# Reading a minibinder interface on a YhcH/YjgK/YiaL family protein

The starting design is a 67-residue helical minibinder, set against a YhcH/YjgK/YiaL family protein. Every structure and binding outcome here is a prediction from a modelled interface, not a measurement.

Target sequence: MIFGNIAHEKTYSNINKDLLTCFEYAKNNSLVDLEKGSYAIDGEDIFVNIVEYETVEKEERFWEAHKKYIDIHYMLEGSERIDIGFIENLIQKEYKEKDDFLPLEGEANGYVTLEKGDFLICYPEDAHMTAIKVNEKNKVKKAIFKVILR

Starting design: RDVESVLYRRFSEGSSRKAFNSMFEIEDKAEKLSEEEFEEFVEVVESSDPEDLEEGLEKLKEFLGLN

Co-folded model of the target and the binder:
């Protein structure tokens, strides 16, 4: 997994080209001004979901990982805590192939605080629990890029 | 009341455009519910299996009359 900030995206210039396409898309488009929705970048191979929600208590959240797509969580407005771990260190439940959803149970290895301009790249081994409040519940606007594994 | 938070608190962040577009359609319809209807909507969401996104979304579409 890679935790970084868009202002320093050149630090990550040696990553998957499809991920670099997502960073270029974020720089060339005002994502914060997009309406909620799903936007194709390269058919079904690369797309971005613009979402808005209120953060909640950790006890209301759940672990997830994905086998078919890489996630980029990119914060546009507000902040959230994301608890992180690795799937080999968690109890893996039944993979839901139709949804590309691997549910998990267990304790976090750590967490990040995702603030405006921050991103978290989650590969298939990177378990994450999103939407956790930082201090108080707040509304967020977030871009979630989905990049197919080739 | 916050429709988006009710949905994203319960369901994964969809991995397909189809699943996400279904969530968007559900959000639009649910924003127009009366307070009483919204309470019923929340009960349907909370009774859904959070590990089965497709089934959960279909159940909500049926409740909202979107099928």
């Amino acid at each position: 997994m890679i935790f970084g900030n868009i202002a320093h995206e050149k630090t990550y210039s040696n990553i998957n080209k499809d991920l670099l396409t997502c960073f270029e898309y974020a720089k060339n488009n005002s994502l914060v001004d997009l309406e909620k929705g799903s936007y194709a970048i390269d058919g079904e191979d690369i797309f971005v979901n613009i979402v808005e929600y209120e953060t909640v208590e950790k006890e209301e959240r759940f672990w997830e990982a994905h086998k078919k797509y890489i996630d980029i969580h990119y914060m546009l407005e507000g902040s959230e805590r994301i608890d992180i771990g690795f799937i080999e260190n968690l109890i893996q439940k039944e993979y839901k192939e139709k949804d590309d959803f691997l549910p998990l149970e267990g304790e976090a290895n750590g967490y990040v605080t995702l603030e405006k301009g921050d991103f978290l790249i989650c590969y298939p081994e990177d378990a994450h629990m999103t939407a956790i409040k930082v201090n108080e519940k707040n509304k967020v606007k977030k871009a979630i890029f989905k990049v197919i594994l080739r | 009341r916050d429709v988006e938070s009710v949905l994203y608190r319960r369901f994964s962040e969809g991995s397909s455009r189809k699943a996400f577009n279904s969530m968007f359609e559900i959000e639009d319809k649910a924003e127009k519910l009366s307070e009483e209807e919204f309470e019923e909507f929340v009960e349907v969401v909370e009774s859904s299996d959070p590990e089965d996104l497709e089934e959960g979304l279909e159940k909500l579409k049926e409740f909202l009359g979107l099928n």

The binder's first helix lies along the target strand carrying V51 to E54 and reaches toward target E60 and R61. The following loop places binder E13 and S15 near target K142 and K146. Helix 2 rests R17, F20 and F24 on a surface that includes target G37, S38, F47 and N49. Farther along the chain, binder residues 51 to 54 meet target K93, D99 and P103.

Each mutant is compared with the working design, meaning the best one so far, which at first is the starting design. Mutations always refer to the binder.

## 1. F11->D

The predicted effect of F11->D is weaker binding. Binder F11, in the loop after helix 1, only grazes target F62. The mutant cannot be placed on the target reliably, so its contacts are unknown. Trading an aromatic ring for a charge may unsettle the loop, but that is conjecture. F11 stays.

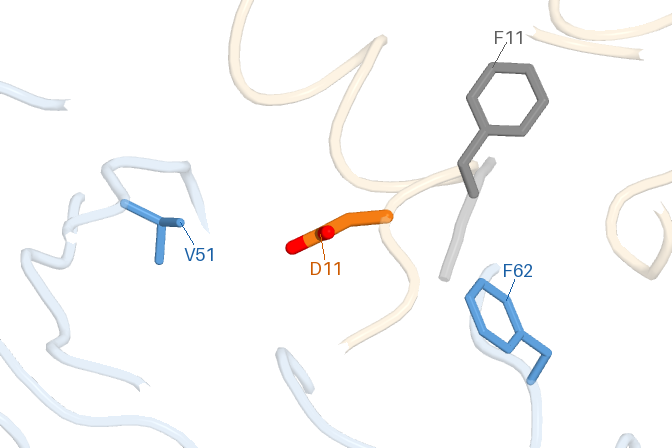
F11->D beside target V51 and F62, with the old side chain in gray, the new one in orange and target residues in blue. Dashes in these pictures mark polar contacts in a single prediction; the text goes by what most predictions agree on, which may be fewer bonds.

## 2. E13->S

Against the working design, E13->S ties on predicted affinity. This loop glutamate forms a salt bridge with target K142 and a hydrogen bond with T130, but also lies near the acidic E64 and D71. Serine merely brushes target E64, so lost attraction and relieved repulsion may cancel.

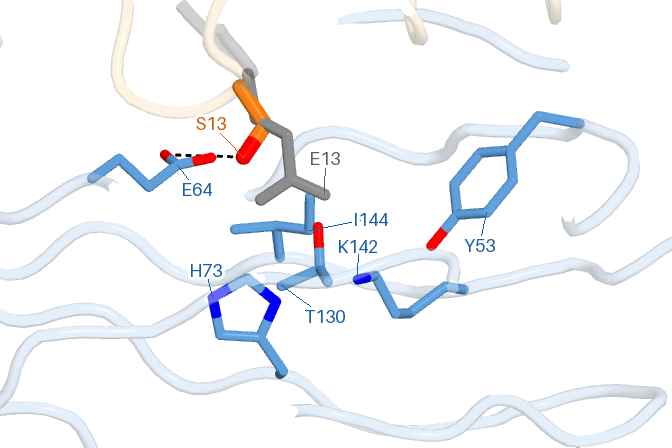
E13->S among target E64, T130, K142 and I144.

## 3. E4->Q

The binder bearing E4->Q is predicted to perform like the working design. In helix 1, E4 pairs with target K36 and rests against E52 and Y53. Neutral glutamine keeps only the packing against K36. Escaping the negative charge of target E52 plausibly offsets the lost salt bridge.

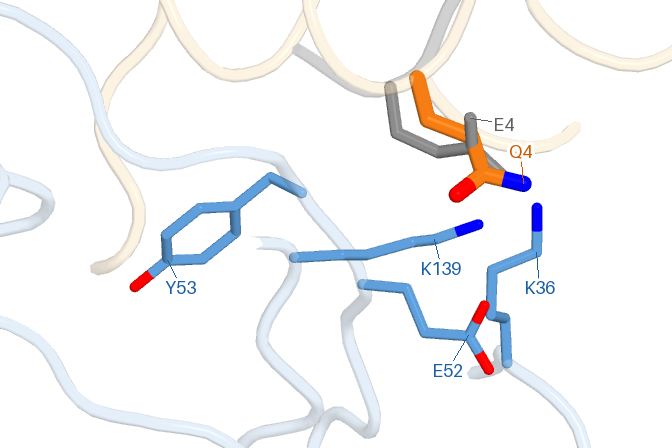
E4->Q with target K36, E52, Y53 and K139.

## 4. R10->I

R10->I is expected to make binding neither stronger nor weaker. Both side chains at this helix 1 position only skim target F62, which suggests that the interface makes little use of the arginine's charge.

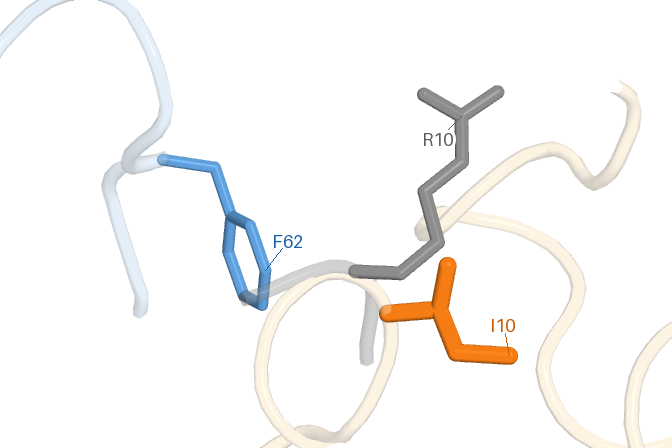
R10->I next to target F62.

## 5. S12->F

The S12->F mutant matches the working design in computed affinity. The loop serine nestles against target F62 and F101, whereas phenylalanine makes only glancing contact with F62 and E64. Placing a ring near other aromatic rings does not guarantee that they will pack together.

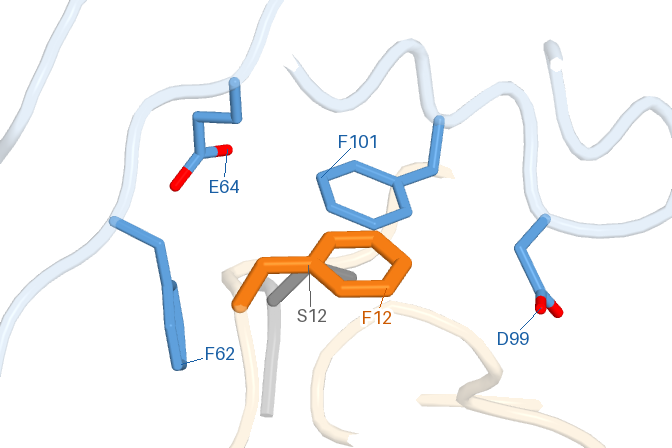
S12->F near target F62, E64 and F101.

## 6. E54->Q

With E54->Q, the binder is expected to do as well as the working design. Binder E54, in helix 4, hydrogen-bonds through its backbone to target D99. The glutamine leans on target K98 instead, apparently an even exchange.

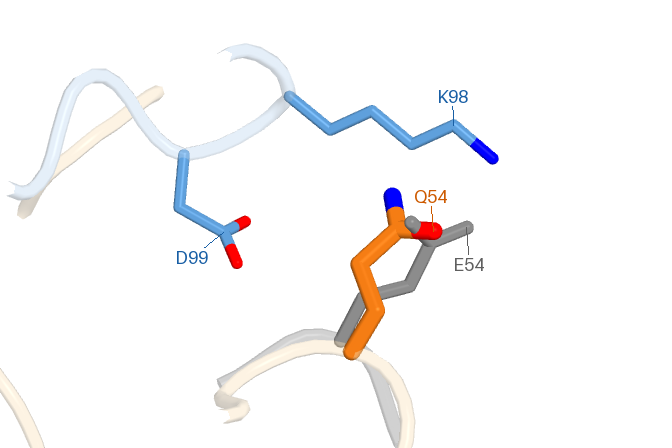
E54->Q beside target K98 and D99.

## 7. D2->E

D2->E is predicted to leave binding strength unchanged. Near the binder's amino terminus, D2 forms a salt bridge with target K139 while sitting close to the acidic target E54. The longer glutamate loses the bridge and keeps the unfavorable neighbor, so that bridge seems to contribute little here.

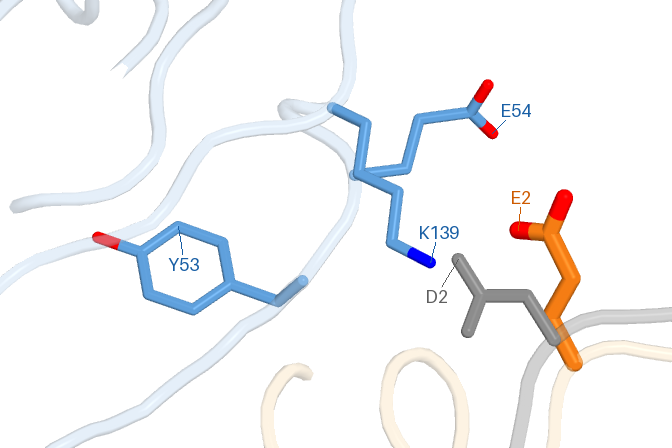
D2->E with target Y53, E54 and K139.

## 8. S5->A

S5->A draws level with the working design on predicted affinity. The helix 1 serine hydrogen-bonds to the backbone of target E54. Alanine has no hydroxyl and scarcely reaches that residue. The bond may be worth little because water can satisfy the same groups.

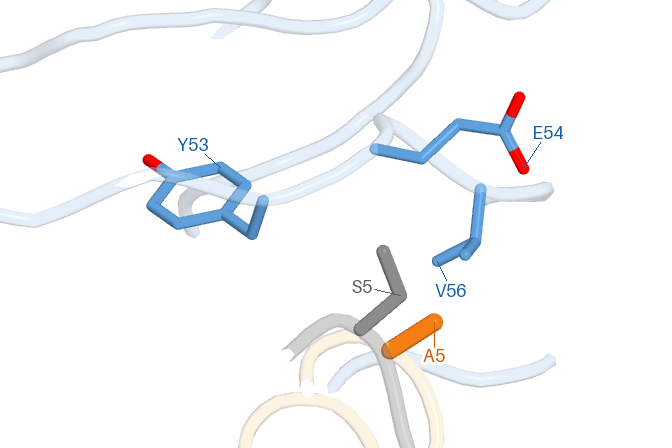
S5->A alongside target Y53, E54 and V56.

## 9. F20->A

The binder bearing F20->A is predicted to outperform the working design. In helix 2, F20 presses against target N49, which alanine hardly contacts. Elsewhere, binder E13 gains packing with target V51 and a salt bridge with R61, though it also nears the acidic E80. Removing a bulky ring from above a polar residue may let the neighboring loop settle better. F20->A joins the working design.

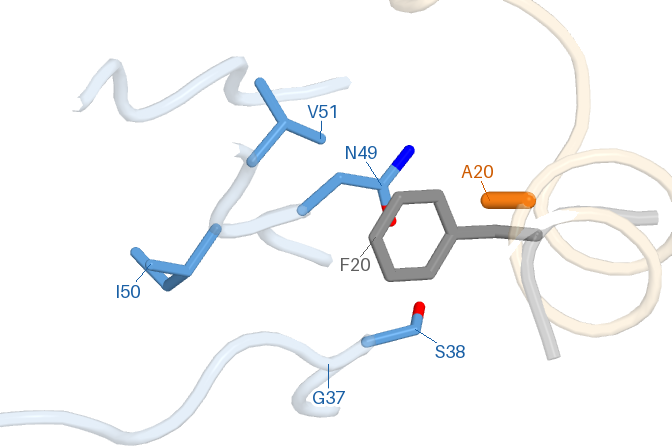
F20->A over target G37, S38, N49 and V51.

## 10. S5->N

The expected result of S5->N is no change in binding. Asparagine rests against target E54 without serine's hydrogen bond, while binder R9 regains a backbone bond to target R61. As with alanine, the serine's bond appears dispensable.

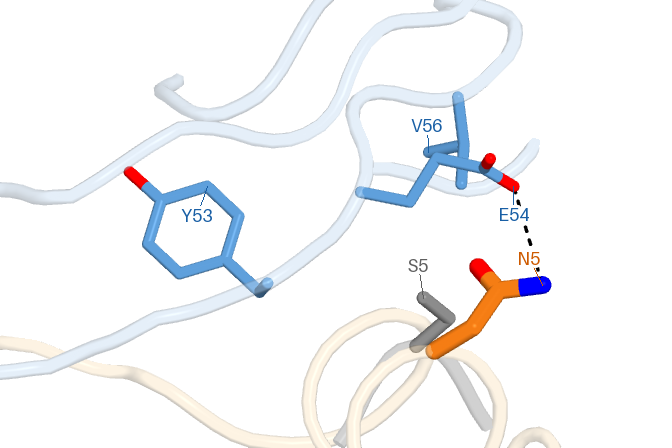
S5->N near target Y53, E54 and V56.

## 11. Y8->I

Against the working design, Y8->I wins on predicted affinity. In helix 1, isoleucine preserves tyrosine's contact with target Y53 and its backbone hydrogen bond to R61, and adds contact with V56. Binder D2 also gains a bond to the backbone of target E54. A compact, branched hydrophobe probably fits this patch more closely than the long ring. The mutation is carried forward.

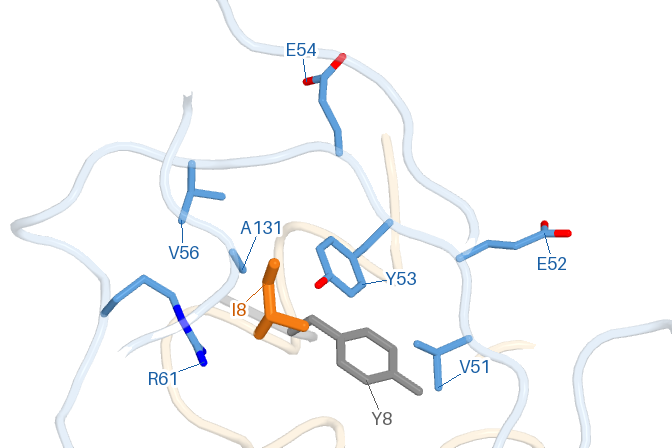
Y8->I among target V51, Y53, V56 and R61.

## 12. E51->L

The binder carrying E51->L is predicted to underperform the working design. In the loop before helix 4, E51 forms a salt bridge with target K93 and touches P103. Leucine gives up K93 and lies against F101 and P103, while binder I8 loses contact with target V56. Leucine's new packing may be too modest to repay these losses, and it is not kept.

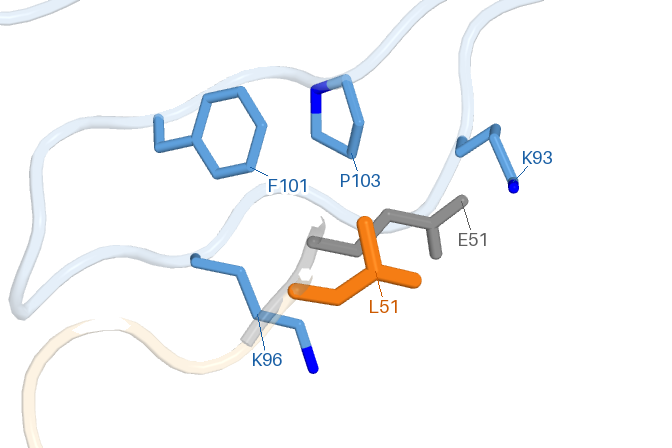
E51->L with target K93, F101 and P103.

## 13. G14->A

G14->A is expected to strengthen binding. The loop glycine hydrogen-bonds through its backbone to target K146, whereas alanine's backbone bonds to target N49. Binder R9 gains contact with target V56, and binder S12 lets go of target F62 and E64. Because alanine restricts backbone freedom, it may steady a more favorable loop shape. The working design takes on A14.

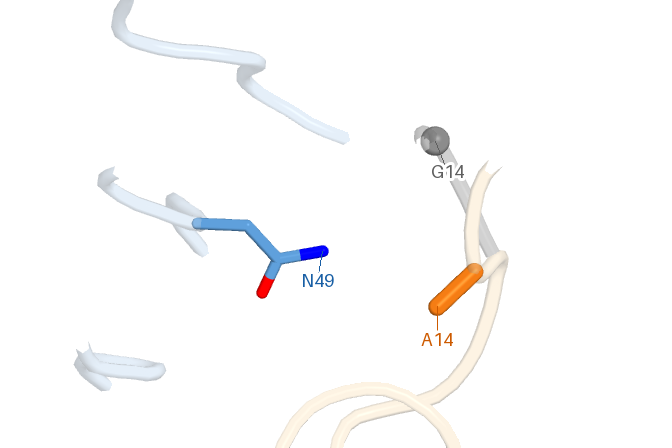
G14->A beside target N49, with the old binder laid onto the new pose.

## 14. S15->N

The S15->N mutant ties with the working design on modelled affinity. The loop serine touches target D100 and hydrogen-bonds to K146. Asparagine adds bonds to target H66 and the backbones of D99 and D100, but binder D52 and E54 both lose hold of target K98. Those losses, or the cost of stripping water from an amide, may absorb the gain. S15 stays.

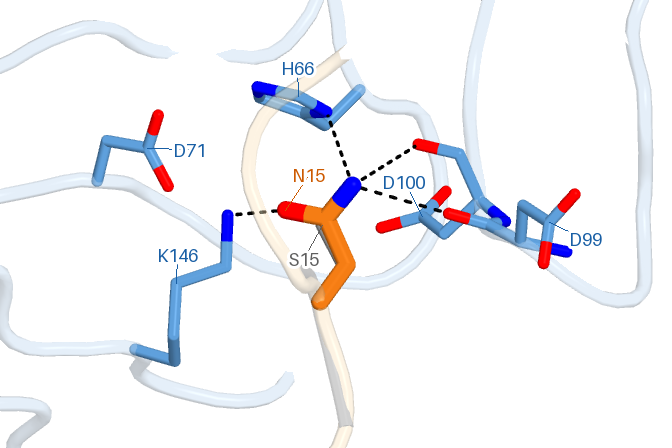
S15->N among target H66, D99, D100 and K146.

## 15. E54->D

With E54->D, predicted performance stays level with the working design. The shorter acid keeps the backbone bond to target D99 and remains near its negative charge. Packing against target K98 disappears, as does binder D52's salt bridge to that lysine, without evident cost.

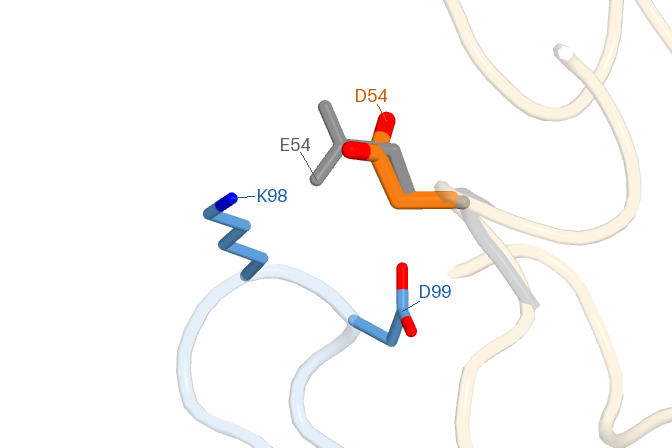
E54->D next to target K98 and D99.

## 16. E54->Y

The predicted effect of E54->Y is that binding weakens. Tyrosine retains the contact with target K98 and the backbone bond to D99, and removes a pairing of like charges. Binder D52 loses its bridge to target K98, but that also happens harmlessly with E54->D. The contacts do not explain this result, and the glutamate stays.

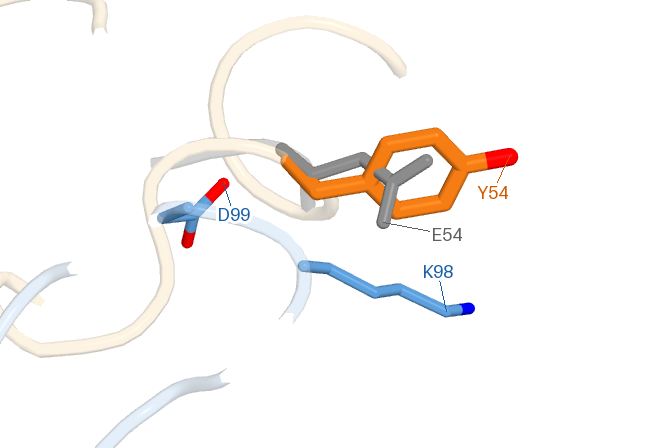
E54->Y with target K98 and D99.

## 17. E51->Y

E51->Y beats the working design on computed affinity. By now the glutamate touches target F101 and P103 as well as pairing with K93. Tyrosine drops the salt bridge and keeps both nonpolar partners. Leucine reaches the same pair yet fares worse in an earlier working design, so the benefit may come from a flat aromatic face against the phenylalanine and proline rings. Y51 is carried forward.

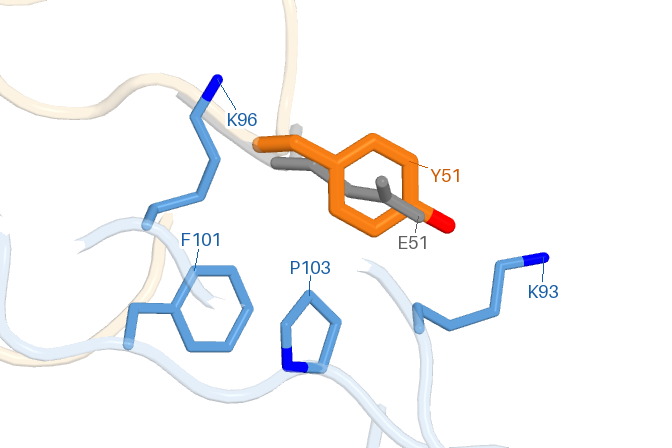
E51->Y near target K93, F101 and P103.

## 18. D52->Y

The binder bearing D52->Y is predicted to fall far short of the working design. The loop aspartate forms a salt bridge with target K98. Tyrosine lies against target K96 instead, and binder R9 loses contact with target V56. Since other mutants shed the K98 bridge without penalty, the ring's bulk or a changed loop shape probably contributes. D52 is retained.

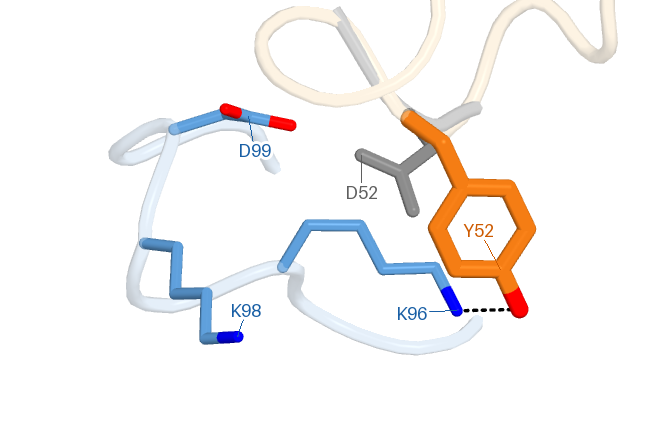
D52->Y beside target K96, K98 and D99.

## 19. E13->D

E13->D is expected to weaken binding. In the working design, E13 now hydrogen-bonds to target H66 and H128 and forms a salt bridge with K146. Aspartate loses these partners but keeps the backbone bond to target E64 and stays near the charges of E64 and D71. One carbon shorter, it seems to bear the repulsion without reaching the compensating groups. Serine, which ties in the starting design, has no such charge to pay for. E13 stays.

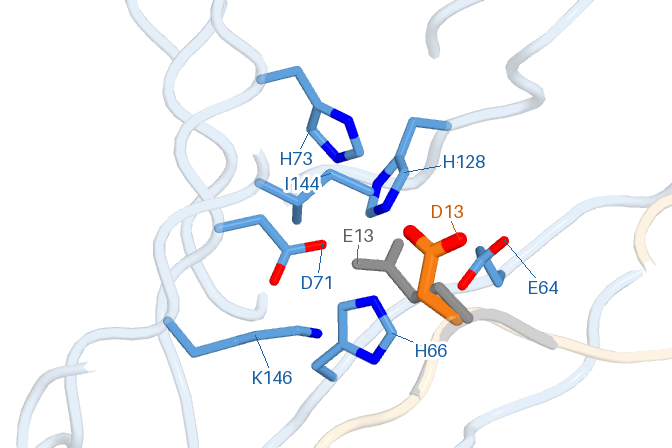
E13->D among target E64, H66, D71, H128 and K146.

## The final design and what the target wants

The best design combines Y8->I, G14->A, F20->A and E51->Y. It is predicted to bind far better than the start, and its interface is modelled with confidence.

Final design: RDVESVLIRRFSEASSRKAANSMFEIEDKAEKLSEEEFEEFVEVVESSDPYDLEEGLEKLKEFLGLN

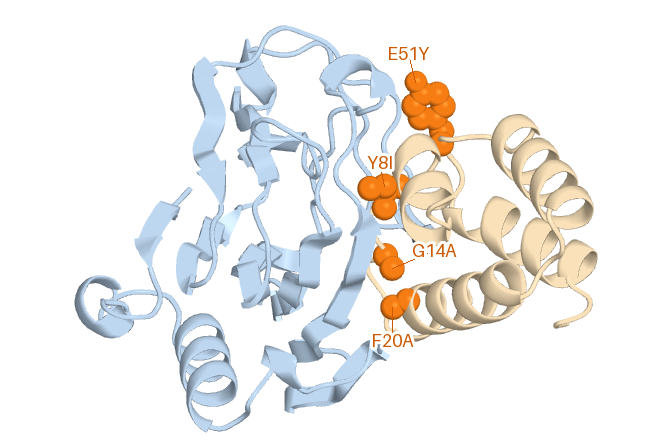
The whole final complex, with the target in pale blue, the binder in pale orange and side chains that differ from the start as orange spheres.

Along the first two helices, the predictions favor compact side chains at two places: a branched hydrophobe at binder position 8, against target Y53, and a small residue at position 20, near target N49. Binder R9, R17, F24 and E27 supply further packing and salt bridges, although no mutant tests them.

In the loop between those helices, the predictions favor alanine over glycine at position 14. An acid at position 13 appears to need glutamate's length to reach target H66, H128 and K146, so aspartate is best avoided there.

Around the start of helix 4, the preference is for tyrosine at position 51 against target F101 and P103, aspartate at 52 near target K98, and a modest polar residue at 54, with the backbone of binder residues 53 and 54 bonding to target D99. Leucine at 51, tyrosine at 54 and especially tyrosine at 52 are disfavored, as is aspartate at 11, on less certain structural grounds.

Binder positions 2, 4, 5, 10, 12 and 15 tolerate the substitutions tried. On this surface, predicted affinity seems to gain more from side chains of suitable size and shape than from extra hydrogen bonds.